# Designing an Antibody Fv Against a DUF3861 Domain-Containing Protein

The target is a DUF3861 domain-containing protein from Pleomorphomonas, and the binder is an antibody Fv, a paired heavy-chain and light-chain variable domain.

Target sequence: MPNAKENILAKHRFRVTVDAVPEAAERPLSFEFDSHDDLIALADRLGKTGDDDLLFLVGLKLFGEALLARRDDPLFKDFRPHFGELMKAIKGRRD

Starting binder, heavy chain then light chain: VH: DVQLQESGPGLVKPSQSLSLTCTVTGYSITIGDDWNWIRQFPGNELEWMGYISYRGNTKYNPSLKSRISITRDTSKNQFFLQLNPVTTEDTATYYCARAWSKPGLFDYWGQGTLVTVSA VL: DIKMTQSPSLMSASPGEKVTMTCSASSSLLAIYWYQQKPRSSPKPWIYLYGDLVSGVPARFSGSGSGTSYSLTISSMEAEDAATYYCQQADYTPLTFGAGTKLEIK

Co-folded model of the target and the binder:
Amino acid sequence: MPNAKENILAKHRFRVTVDAVPEAAERPLSFEFDSHDDLIALADRLGKTGDDDLLFLVGLKLFGEALLARRDDPLFKDFRPHFGELMKAIKGRRD
Amino acid sequence: DVQLQESGPGLVKPSQSLSLTCTVTGYSITIGDDWNWIRQFPGNELEWMGYISYRGNTKYNPSLKSRISITRDTSKNQFFLQLNPVTTEDTATYYCARAWSKPGLFDYWGQGTLVTVSA
Amino acid sequence: DIKMTQSPSLMSASPGEKVTMTCSASSSLLAIYWYQQKPRSSPKPWIYLYGDLVSGVPARFSGSGSGTSYSLTISSMEAEDAATYYCQQADYTPLTFGAGTKLEIK
């Protein structure tokens, strides 16, 4: 039987900073959030290092976490299942 | 290691109040997450009863809203269930559990305590 | 309230057999979660979100499906897999569980 330690979900905390280029913004956006995924390890595992790949991966995971935080929100009622389908399709293509 | 433990009377009379305590060790209930009560009826059906969040906000199952109260004592790292009044239909095993606030997954559960409501 | 319907309520499998159980929802969902419960024990998280296995769950387990129809599959039954499995949704308050599928070893 697995023990309680083996069933514990890992909590990962990240910081996102949005700054301007080529000249840094005076006040870049910055925020922290908890994730059930290790985003950095995931990017490494999938070999995603280019800007377009990271834009998609990071954007997708940030939106997914924000969507999960909006339980009961009627704005997303009809959309929510389609996001789930997209996530499963993406996971299936990578595996 | 996060651990949760239920305590309270195992026998309660109809029309009286059920009061349970969940004692949490290894994690402060004020740092994060939602602190839930879930019960399992004799037929094994599970029912989410409600939670108190790490900030102290409560959310209740509408089926119980007029009868349920969840409170906490942060100095003792405990949270409490009060269900009043009870009937024999409230006989169940009561669990306290932690949920990750965003996905709503219950990752740590207490061992459960059987509460029988009987005259 | 979202009704979660699990089928079958009871099933048996011999060691090595493939096992599939289902969970349907009364409304389309983003995702569901699965729990394993053994006798005299509390439920344990097992599969969550997009078919992700909780750390420590054997790789023979998988979750599939979307919308209103979901499945848990064990590719090759082992004796330790005998348990009751519950599905749960967290898209809508109140959070709701299925009635469970009890899986026995033959």
């Amino acid at each position: 039987m697995p023990n309680a330690k083996e069933n514990i979900l890992a909590k990962h905390r990240f910081r996102v900073t949005v700054d301007a280029v080529p000249e840094a913004a005076e006040r870049p956006l910055s925020f922290e959030f908890d994730s059930h995924d290790d985003l950095i390890a995931l990017a490494d595992r999938l070999g995603k290092t280019g800007d377009d790949d990271l834009l998609f991966l990071v954007g997708l995971k940030l939106f997914g976490e924000a969507l999960l935080a909006r339980r009961d929100d009627p704005l997303f009622k009809d959309f929510r299942p389609h996001f789930g389908e997209l996530m499963k399709a993406i996971k299936g293509r990578r595996d | 290691d996060v651990q949760l433990q239920e305590s309270g009377p195992g026998l309660v009379k109809p029309s009286q109040s059920l009061s349970l305590t969940c004692t949490v060790t290894g994690y402060s209930i004020t740092i994060g997450d939602d602190w839930n009560w879930i019960r399992q009826f004799p037929g094994n059906e599970l029912e989410w009863m409600g939670y108190i969040s790490y900030r102290g906000n409560t959310k209740y199952n509408p089926s119980l809203k007029s009868r349920i109260s969840i409170t906490r004592d942060t100095s003792k790292n405990q949270f409490f269930l009060q269900l009043n009044p009870v009937t024999t239909e409230d006989t169940a095993t009561y669990y306290c559990a932690r949920a990750w606030s965003k996905p709503g997954l219950f990752d740590y559960w207490g061992q459960g305590t059987l509460v029988t409501v009987s005259a | 309230d979202i009704k979660m319907t699990q089928s079958p309520s009871l099933m048996s499998a011999s060691p090595g057999e493939k096992v599939t159980m289902t969970c349907s929802a009364s409304s389309s969902l983003l995702a569901i979660y699965w729990y394993q419960q053994k006798p005299r024990s509390s439920p344990k998280p097992w599969i969550y979100l997009y078919g992700d296995l909780v750390s420590g769950v054997p790789a023979r387990f998988s979750g599939s499906g979307s919308g209103t129809s979901y499945s848990l599959t064990i590719s090759s039954m082992e004796a330790e897999d005998a348990a009751t499995y519950y599905c749960q949704q967290a898209d809508y308050t109140p959070l709701t569980f299925g009635a469970g599928t009890k899986l026995e070893i033959k």

Residues are numbered sequentially along each chain. Every structure and every outcome here is computed: the verdicts reflect predicted interface quality, and no experiment stands behind them.

## The site

The modelled site combines greasy and charged surface. Target I8, L9, L67, L68 and M87 offer hydrophobic contact, while K11, R71, R80, K88 and K91 supply positive charge and D34, E65 and D72 negative charge.

In the starting design, heavy-chain W100 lies across target L9, A10, K11, S35 and H36. Heavy-chain K102 pairs with target E65 and hydrogen-bonds to the backbone of D34, and heavy-chain D33 pairs with target K11. On the light chain, L30 covers target L67, L68 and R80, D52 pairs with K91, and T93 hydrogen-bonds to D72. This design is the first reference.

## 1. Trial 1: light-chain positions 28, 49 and 50

Three light-chain substitutions arrive together: S to N at position 28, L to I at position 49 and Y to V at position 50. In the reference, S28 sits against target P81, L49 against H36 and L68, and Y50 against M87 and K88.

With these substitutions, this binder is predicted to grip the target far worse, so the reference stands. The model finds no trustworthy placement for the variant. Losing the large aromatic ring at position 50 may contribute, but the trial cannot separate the three changes.

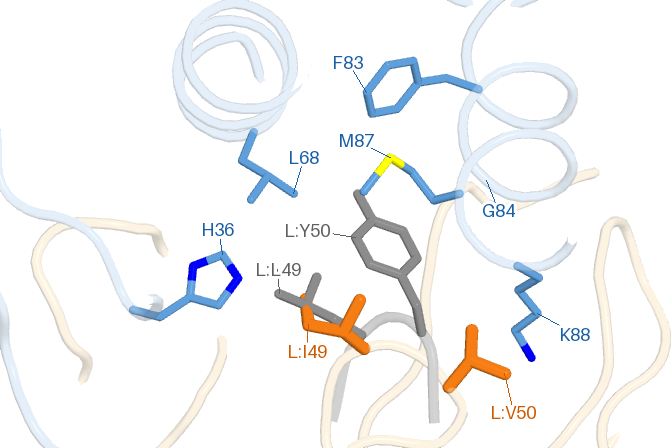
Light-chain Y50V and L49I near target H36, L68, F83, G84, M87 and K88, laid onto the earlier pose, with the old side chains gray, the new ones orange and the target's residues blue. Each close-up shows one of several predicted models, with close polar atoms joined by dashes; the description keeps to bonds found in a majority of the models.

## 2. Trial 2: light-chain positions 30, 91 and 93

The light chain takes L to Y at position 30, D to N at position 91 and T to R at position 93. L30 covers target L67, L68 and R80. D91 lies against R80 and shares a backbone-to-backbone hydrogen bond with D72, which T93 also hydrogen-bonds.

In the triple variant, the modelled bond with the target is far weaker than in the reference, which is kept. No dependable pose emerges. One possible cost is the loss of negative charge at position 91, beside positive R80, though the other two substitutions may matter as much.

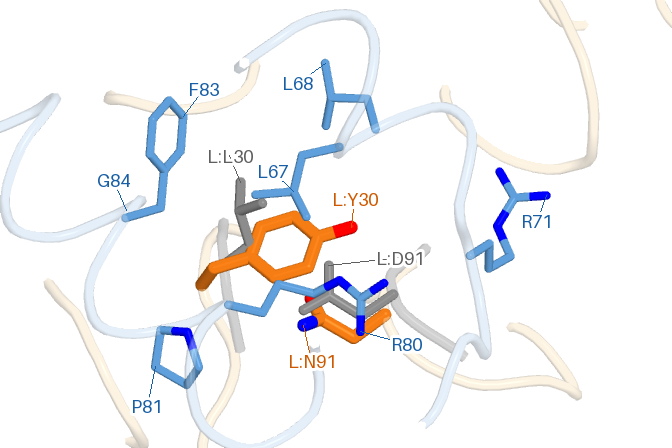
Light-chain L30Y and D91N, laid onto the earlier pose, near target L67, L68, R71, R80, P81, F83 and G84.

## 3. Trial 3: light-chain positions 29, 90 and 91

Here the light-chain substitutions are L to I at position 29, A to D at position 90 and D to F at position 91. L29 only grazes target P81, A90 hydrogen-bonds to R71 through its own backbone, and D91 has the R80 and D72 contacts described above.

For this variant, we'd expect binding to be far weaker than the reference's, and the reference is unchanged. The predicted complex is too uncertain to read contacts from. Phenylalanine cannot supply the negative charge that aspartate places near R80, which may be part of the problem.

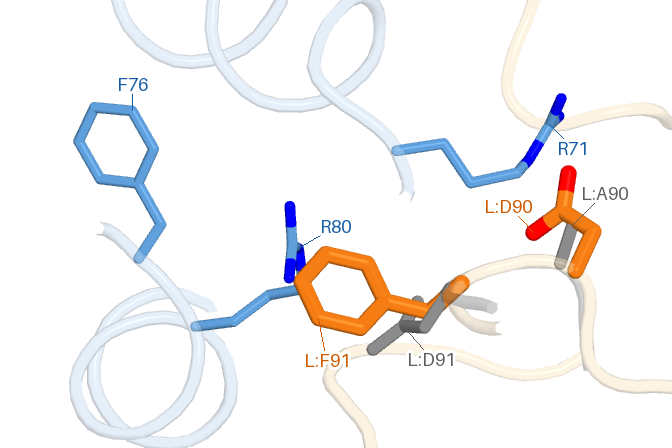
Light-chain D91F and A90D, laid onto the earlier pose, near target R71, F76 and R80.

## 4. Trial 4: heavy-chain position 107

A single substitution, D to E at heavy-chain position 107, keeps the negative charge and lengthens the side chain. D107 has no steady contact with the target in the reference.

If this substitution is introduced, the predicted verdict for binding is severe impairment, and the reference holds. The variant has no reliable pose, and the earlier contacts do not explain so large an effect from so conservative a change.

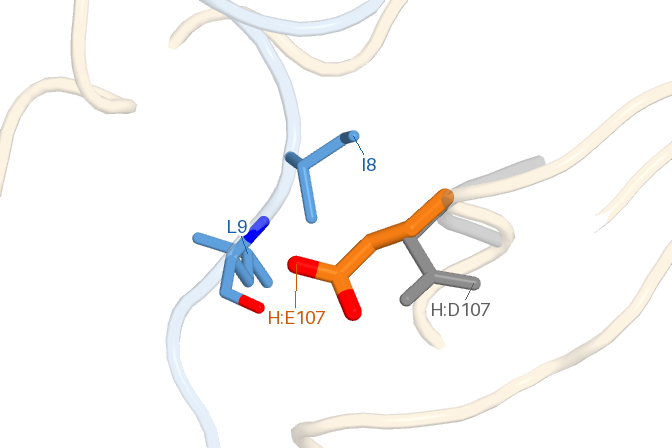
Heavy-chain D107E, laid onto the earlier pose, near target I8 and L9.

## 5. Trial 5: light-chain position 52

The substitution is D to G at light-chain position 52. In the reference, D52 forms a salt bridge with target K91.

The D52G variant shows far poorer predicted binding, leaving the reference in place. Its pose is not credible enough to list new contacts. Glycine has no charged side chain, so it cannot keep the salt bridge; that loss is the likeliest reason.

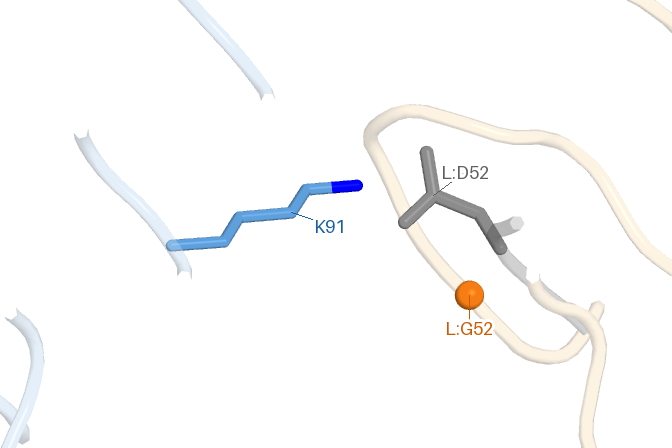
Light-chain D52G near target K91.

## 6. Trial 6: light-chain position 28

Position 28 of the light chain returns, now alone, with S to Y. The reference serine is a small residue resting on target P81.

With Y at position 28, this binder is predicted to grip the target far worse, and the reference remains. Again the model cannot place the complex with confidence. Tyrosine is much bulkier than serine, and the space beside P81 may not accommodate it.

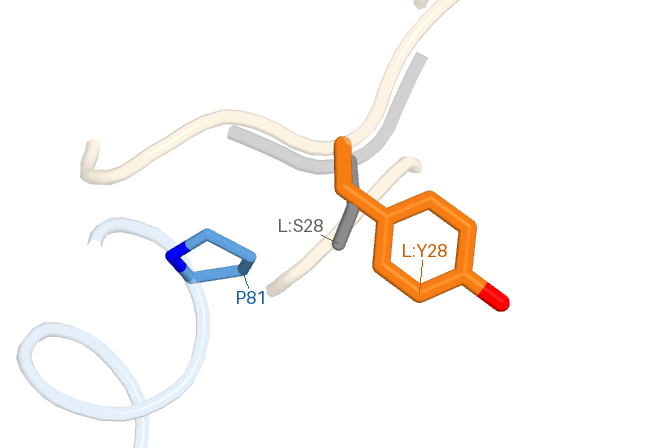
Light-chain S28Y near target P81.

## 7. Trial 7: heavy-chain position 100, light-chain positions 28 and 90

This trial joins W to E at heavy-chain position 100 with S to F at light-chain position 28 and A to Q at light-chain position 90. W100 spans target L9, A10, K11, S35 and H36; S28 touches P81; A90 hydrogen-bonds to R71 through its backbone.

In the triple variant, the modelled bond with the target is weaker than in the reference, which stays. No firm pose supports it. Glutamate lacks the broad aromatic surface of tryptophan, a plausible loss, but the light-chain changes could also contribute.

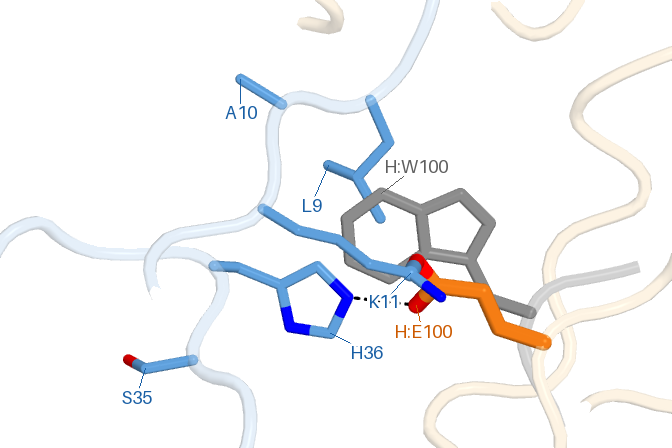
Heavy-chain W100E near target L9, A10, K11, S35 and H36.

## 8. Trial 8: heavy-chain position 105, light-chain positions 48 and 92

The substitutions are L to P at heavy-chain position 105, with Y to R at position 48 and Y to F at position 92 of the light chain. Heavy-chain L105 packs against target L9, light-chain Y48 against L9 and H36, and light-chain Y92 lightly brushes R71, D72, K77 and R80.

For this variant, we'd expect binding to be far weaker than the reference's, so nothing is carried forward. The model offers no settled arrangement. Placing a charged arginine against greasy L9 is one likely cost, unproven within this group.

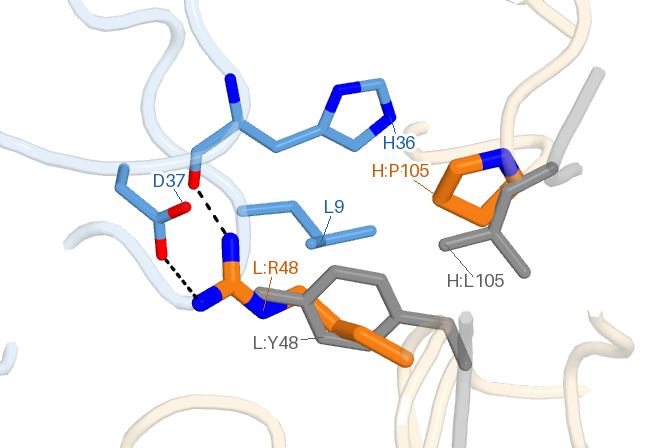
Light-chain Y48R and heavy-chain L105P near target L9, H36 and D37.

## 9. Trial 9: heavy-chain positions 100 and 108, light-chain position 54

W to E at heavy-chain position 100 reappears, now with Y to F at heavy-chain position 108 and V to N at light-chain position 54. Beyond the broad W100 contact, Y108 packs on target I8, and V54 on N7 and L9.

If these three are introduced, the predicted verdict for binding is severe impairment, and the reference persists. The pose cannot be trusted. Two of the changes put charged or polar groups where hydrophobic ones met L9, which may explain part of the loss.

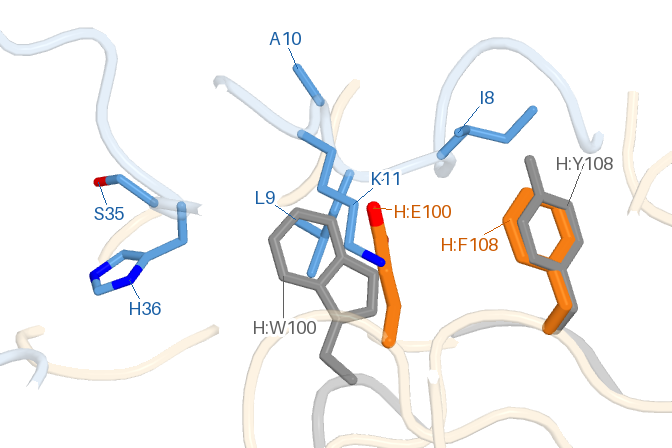
Heavy-chain W100E and Y108F, laid onto the earlier pose, near target I8, L9, A10, K11, S35 and H36.

## 10. Trial 10: light-chain position 51

The lone substitution is G to D at light-chain position 51. The reference glycine comes only marginally near target K88 and K91.

The G51D variant shows far poorer predicted binding, and the reference is retained. No convincing pose appears. Charge alone would suggest the opposite, since aspartate should suit nearby lysines; perhaps the added side chain is poorly tolerated here.

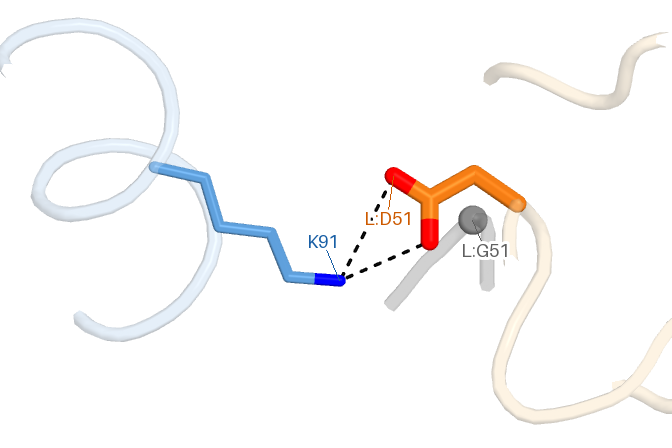
Light-chain G51D near target K91.

## 11. Trial 11: heavy-chain position 27, light-chain positions 30 and 54

The set is Y to D at heavy-chain position 27, with L to M at position 30 and V to M at position 54 of the light chain. Y27 just reaches target K11, L30 covers L67, L68 and R80, and V54 packs on N7 and L9.

With this set, the binder is predicted to grip the target better, and all three substitutions enter the new reference. M30 keeps its contacts and adds F83; M54 adds I8. Light-chain P45 gains a backbone hydrogen bond to N7, while D27 has no steady contact. The methionines' extra hydrophobic contact probably helps, though no single change can be credited.

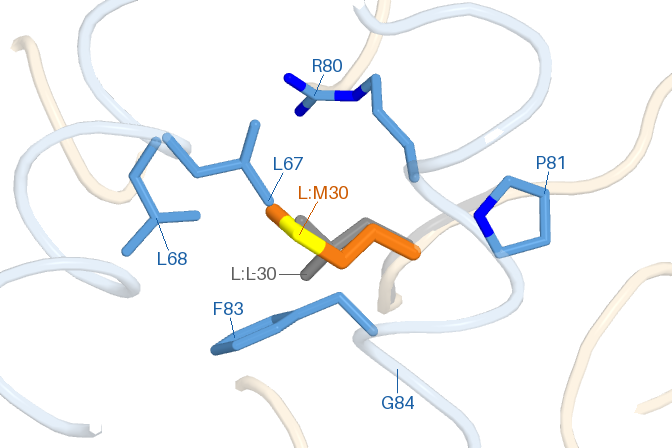
Light-chain L30M near target L67, L68, R80, P81, F83 and G84.

## 12. Trial 12: heavy-chain position 103

On this new reference, P becomes L at heavy-chain position 103. The proline makes only faint contact with target L9, L68 and R71.

In the P103L variant, the modelled bond with the target is stronger than in the reference, so L103 is carried forward. It packs firmly on L68, a sensible match of two hydrophobic side chains. Nearby, heavy-chain K102 gains a backbone hydrogen bond to R71, and D107 now packs on I8.

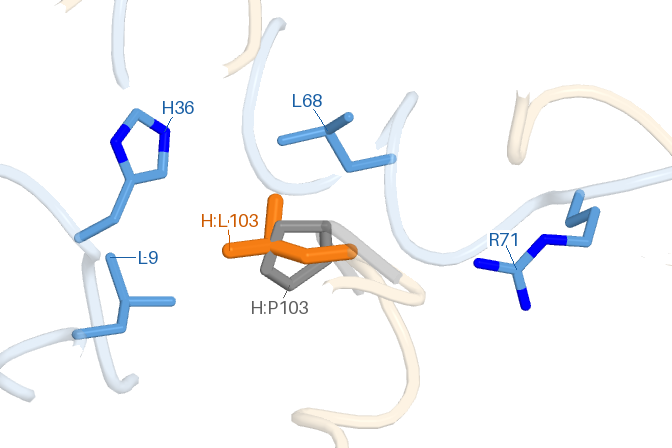
Heavy-chain P103L near target L9, H36, L68 and R71.

## 13. Trial 13: heavy-chain positions 32, 33 and 107

Three heavy-chain substitutions combine: G to D at position 32, D to Y at position 33 and D to E at position 107. G32 has no steady contact, D33 holds the salt bridge with target K11, and D107 packs on I8.

For this variant, we'd expect binding to be stronger than the reference's, and all three substitutions are carried forward. D32 takes over the salt bridge with K11, despite lying near like-charged D34, while Y33 merely skims K11. E107 packs on I8 and L9 and hydrogen-bonds to the backbone of L9. Its longer side chain may aid that reach, but the gain belongs to the group.

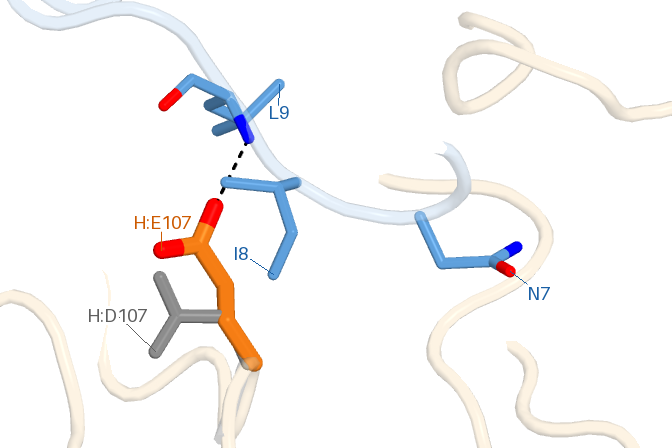
Heavy-chain D107E near target N7, I8 and L9.

## 14. Trial 14: light-chain position 92

The substitution is Y to M at light-chain position 92, where the tyrosine packs on target K77.

If it is introduced, the predicted verdict for binding is no real change, and the reference keeps its tyrosine. M92 still packs on K77. Elsewhere, heavy-chain K59 gains a salt bridge with D72, heavy-chain L103 a backbone hydrogen bond to R71, and light-chain T93 packing on D72, while light-chain D91 loses its packing on R80. These shifts may roughly offset one another.

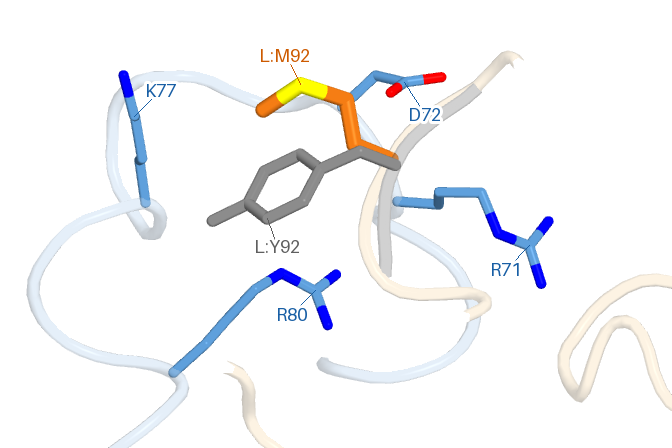
Light-chain Y92M near target R71, D72, K77 and R80.

## 15. Trial 15: heavy-chain positions 33 and 100, light-chain position 91

This trial pairs Y to E at position 33 and W to Y at position 100 of the heavy chain with D to T at light-chain position 91. Y33 barely meets target K11, W100 packs on L9, K11, S35 and H36, and D91 both packs on R80 and forms a salt bridge with it.

The triple variant shows poorer predicted binding, and the reference stands. E33 gains a salt bridge with K11, and Y100 hydrogen-bonds to the backbone of H36 but loses S35. T91 still packs on R80 without the salt bridge, and light-chain Y50 and G65 lose their K88 contacts. The uncharged threonine and the smaller aromatic ring plausibly cost more than E33 returns.

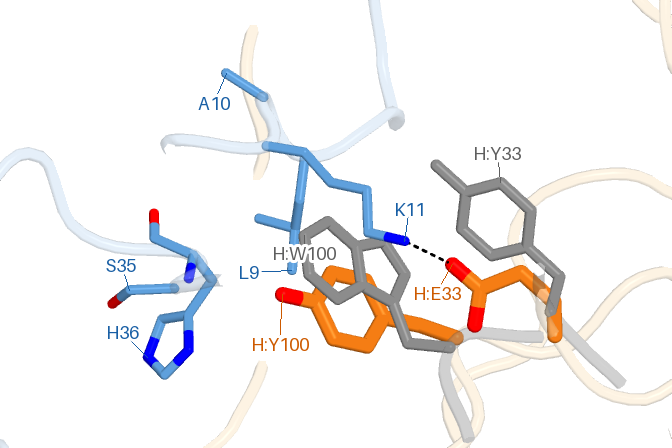
Heavy-chain W100Y and Y33E near target L9, A10, K11, S35 and H36.

## 16. Trial 16: light-chain position 55

S becomes I at light-chain position 55. The serine shares a backbone-to-backbone hydrogen bond with target N7.

With I at position 55, this binder is predicted to grip the target about the same, so the reference keeps S55. The backbone bond survives, and the isoleucine adds packing on A4 and E6. That extra contact appears to bring little, perhaps because E6 is a charged partner for a greasy side chain.

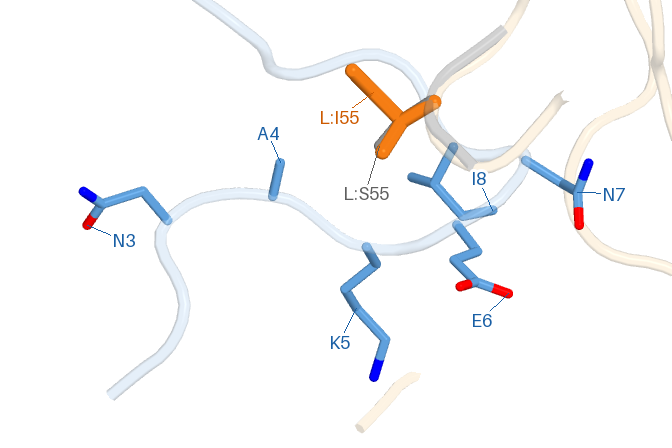
Light-chain S55I near target N3, A4, K5, E6, N7 and I8.

## The overall best

The best design overall is the one formed in Trial 13, predicted to bind far better than the starting design. It carries heavy-chain Y27D, G32D, D33Y, P103L and D107E, and light-chain L30M and V54M.

Final binder, heavy chain then light chain: VH: DVQLQESGPGLVKPSQSLSLTCTVTGDSITIDYDWNWIRQFPGNELEWMGYISYRGNTKYNPSLKSRISITRDTSKNQFFLQLNPVTTEDTATYYCARAWSKLGLFEYWGQGTLVTVSA VL: DIKMTQSPSLMSASPGEKVTMTCSASSSLMAIYWYQQKPRSSPKPWIYLYGDLMSGVPARFSGSGSGTSYSLTISSMEAEDAATYYCQQADYTPLTFGAGTKLEIK

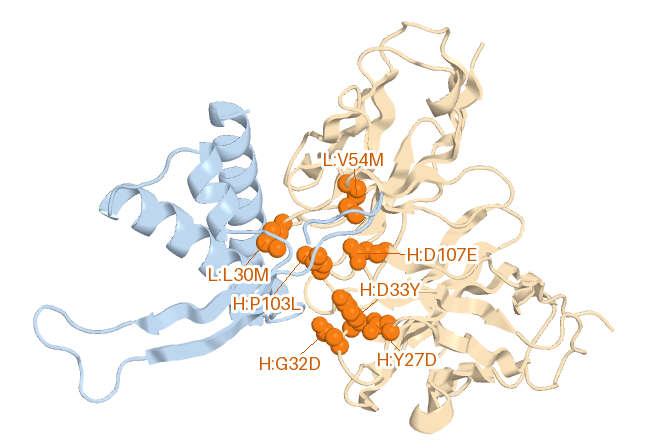
The whole final complex, with the target pale blue, the binder pale orange and the side chains that differ from the start shown as orange spheres.

## What this target wants from a binder

The predictions favor hydrophobic side chains over the target's greasy patches. Leucine at heavy-chain position 103, facing L68, has the clearest support because it was tested alone. Methionines at light-chain positions 30 and 54 look favorable too, but they arrived together. Tryptophan at heavy-chain position 100 seems worth keeping: glutamate and tyrosine both appeared only in weaker combinations.

Acidic side chains suit the target's positive residues when well placed. Light-chain D52, facing K91, has the strongest case, since glycine alone does great predicted harm. Light-chain D91, facing R80, is probably useful, as asparagine, phenylalanine and threonine all came in losing groups. Heavy-chain D32 can serve K11 in place of D33. Yet G51D warns that an acid near lysines is not automatically helpful.

Small residues are favored at light-chain positions 28 and 51; tyrosine at 28 and aspartate at 51 each fail badly alone in the predictions. Light-chain positions 55 and 92 look more tolerant, at least of the isoleucine and methionine tried there.

Context matters as well. Glutamate at heavy-chain position 107 is predicted to be very harmful in the starting design, yet it belongs to a favorable set once other changes are present. A substitution's value is best judged in the design that will carry it.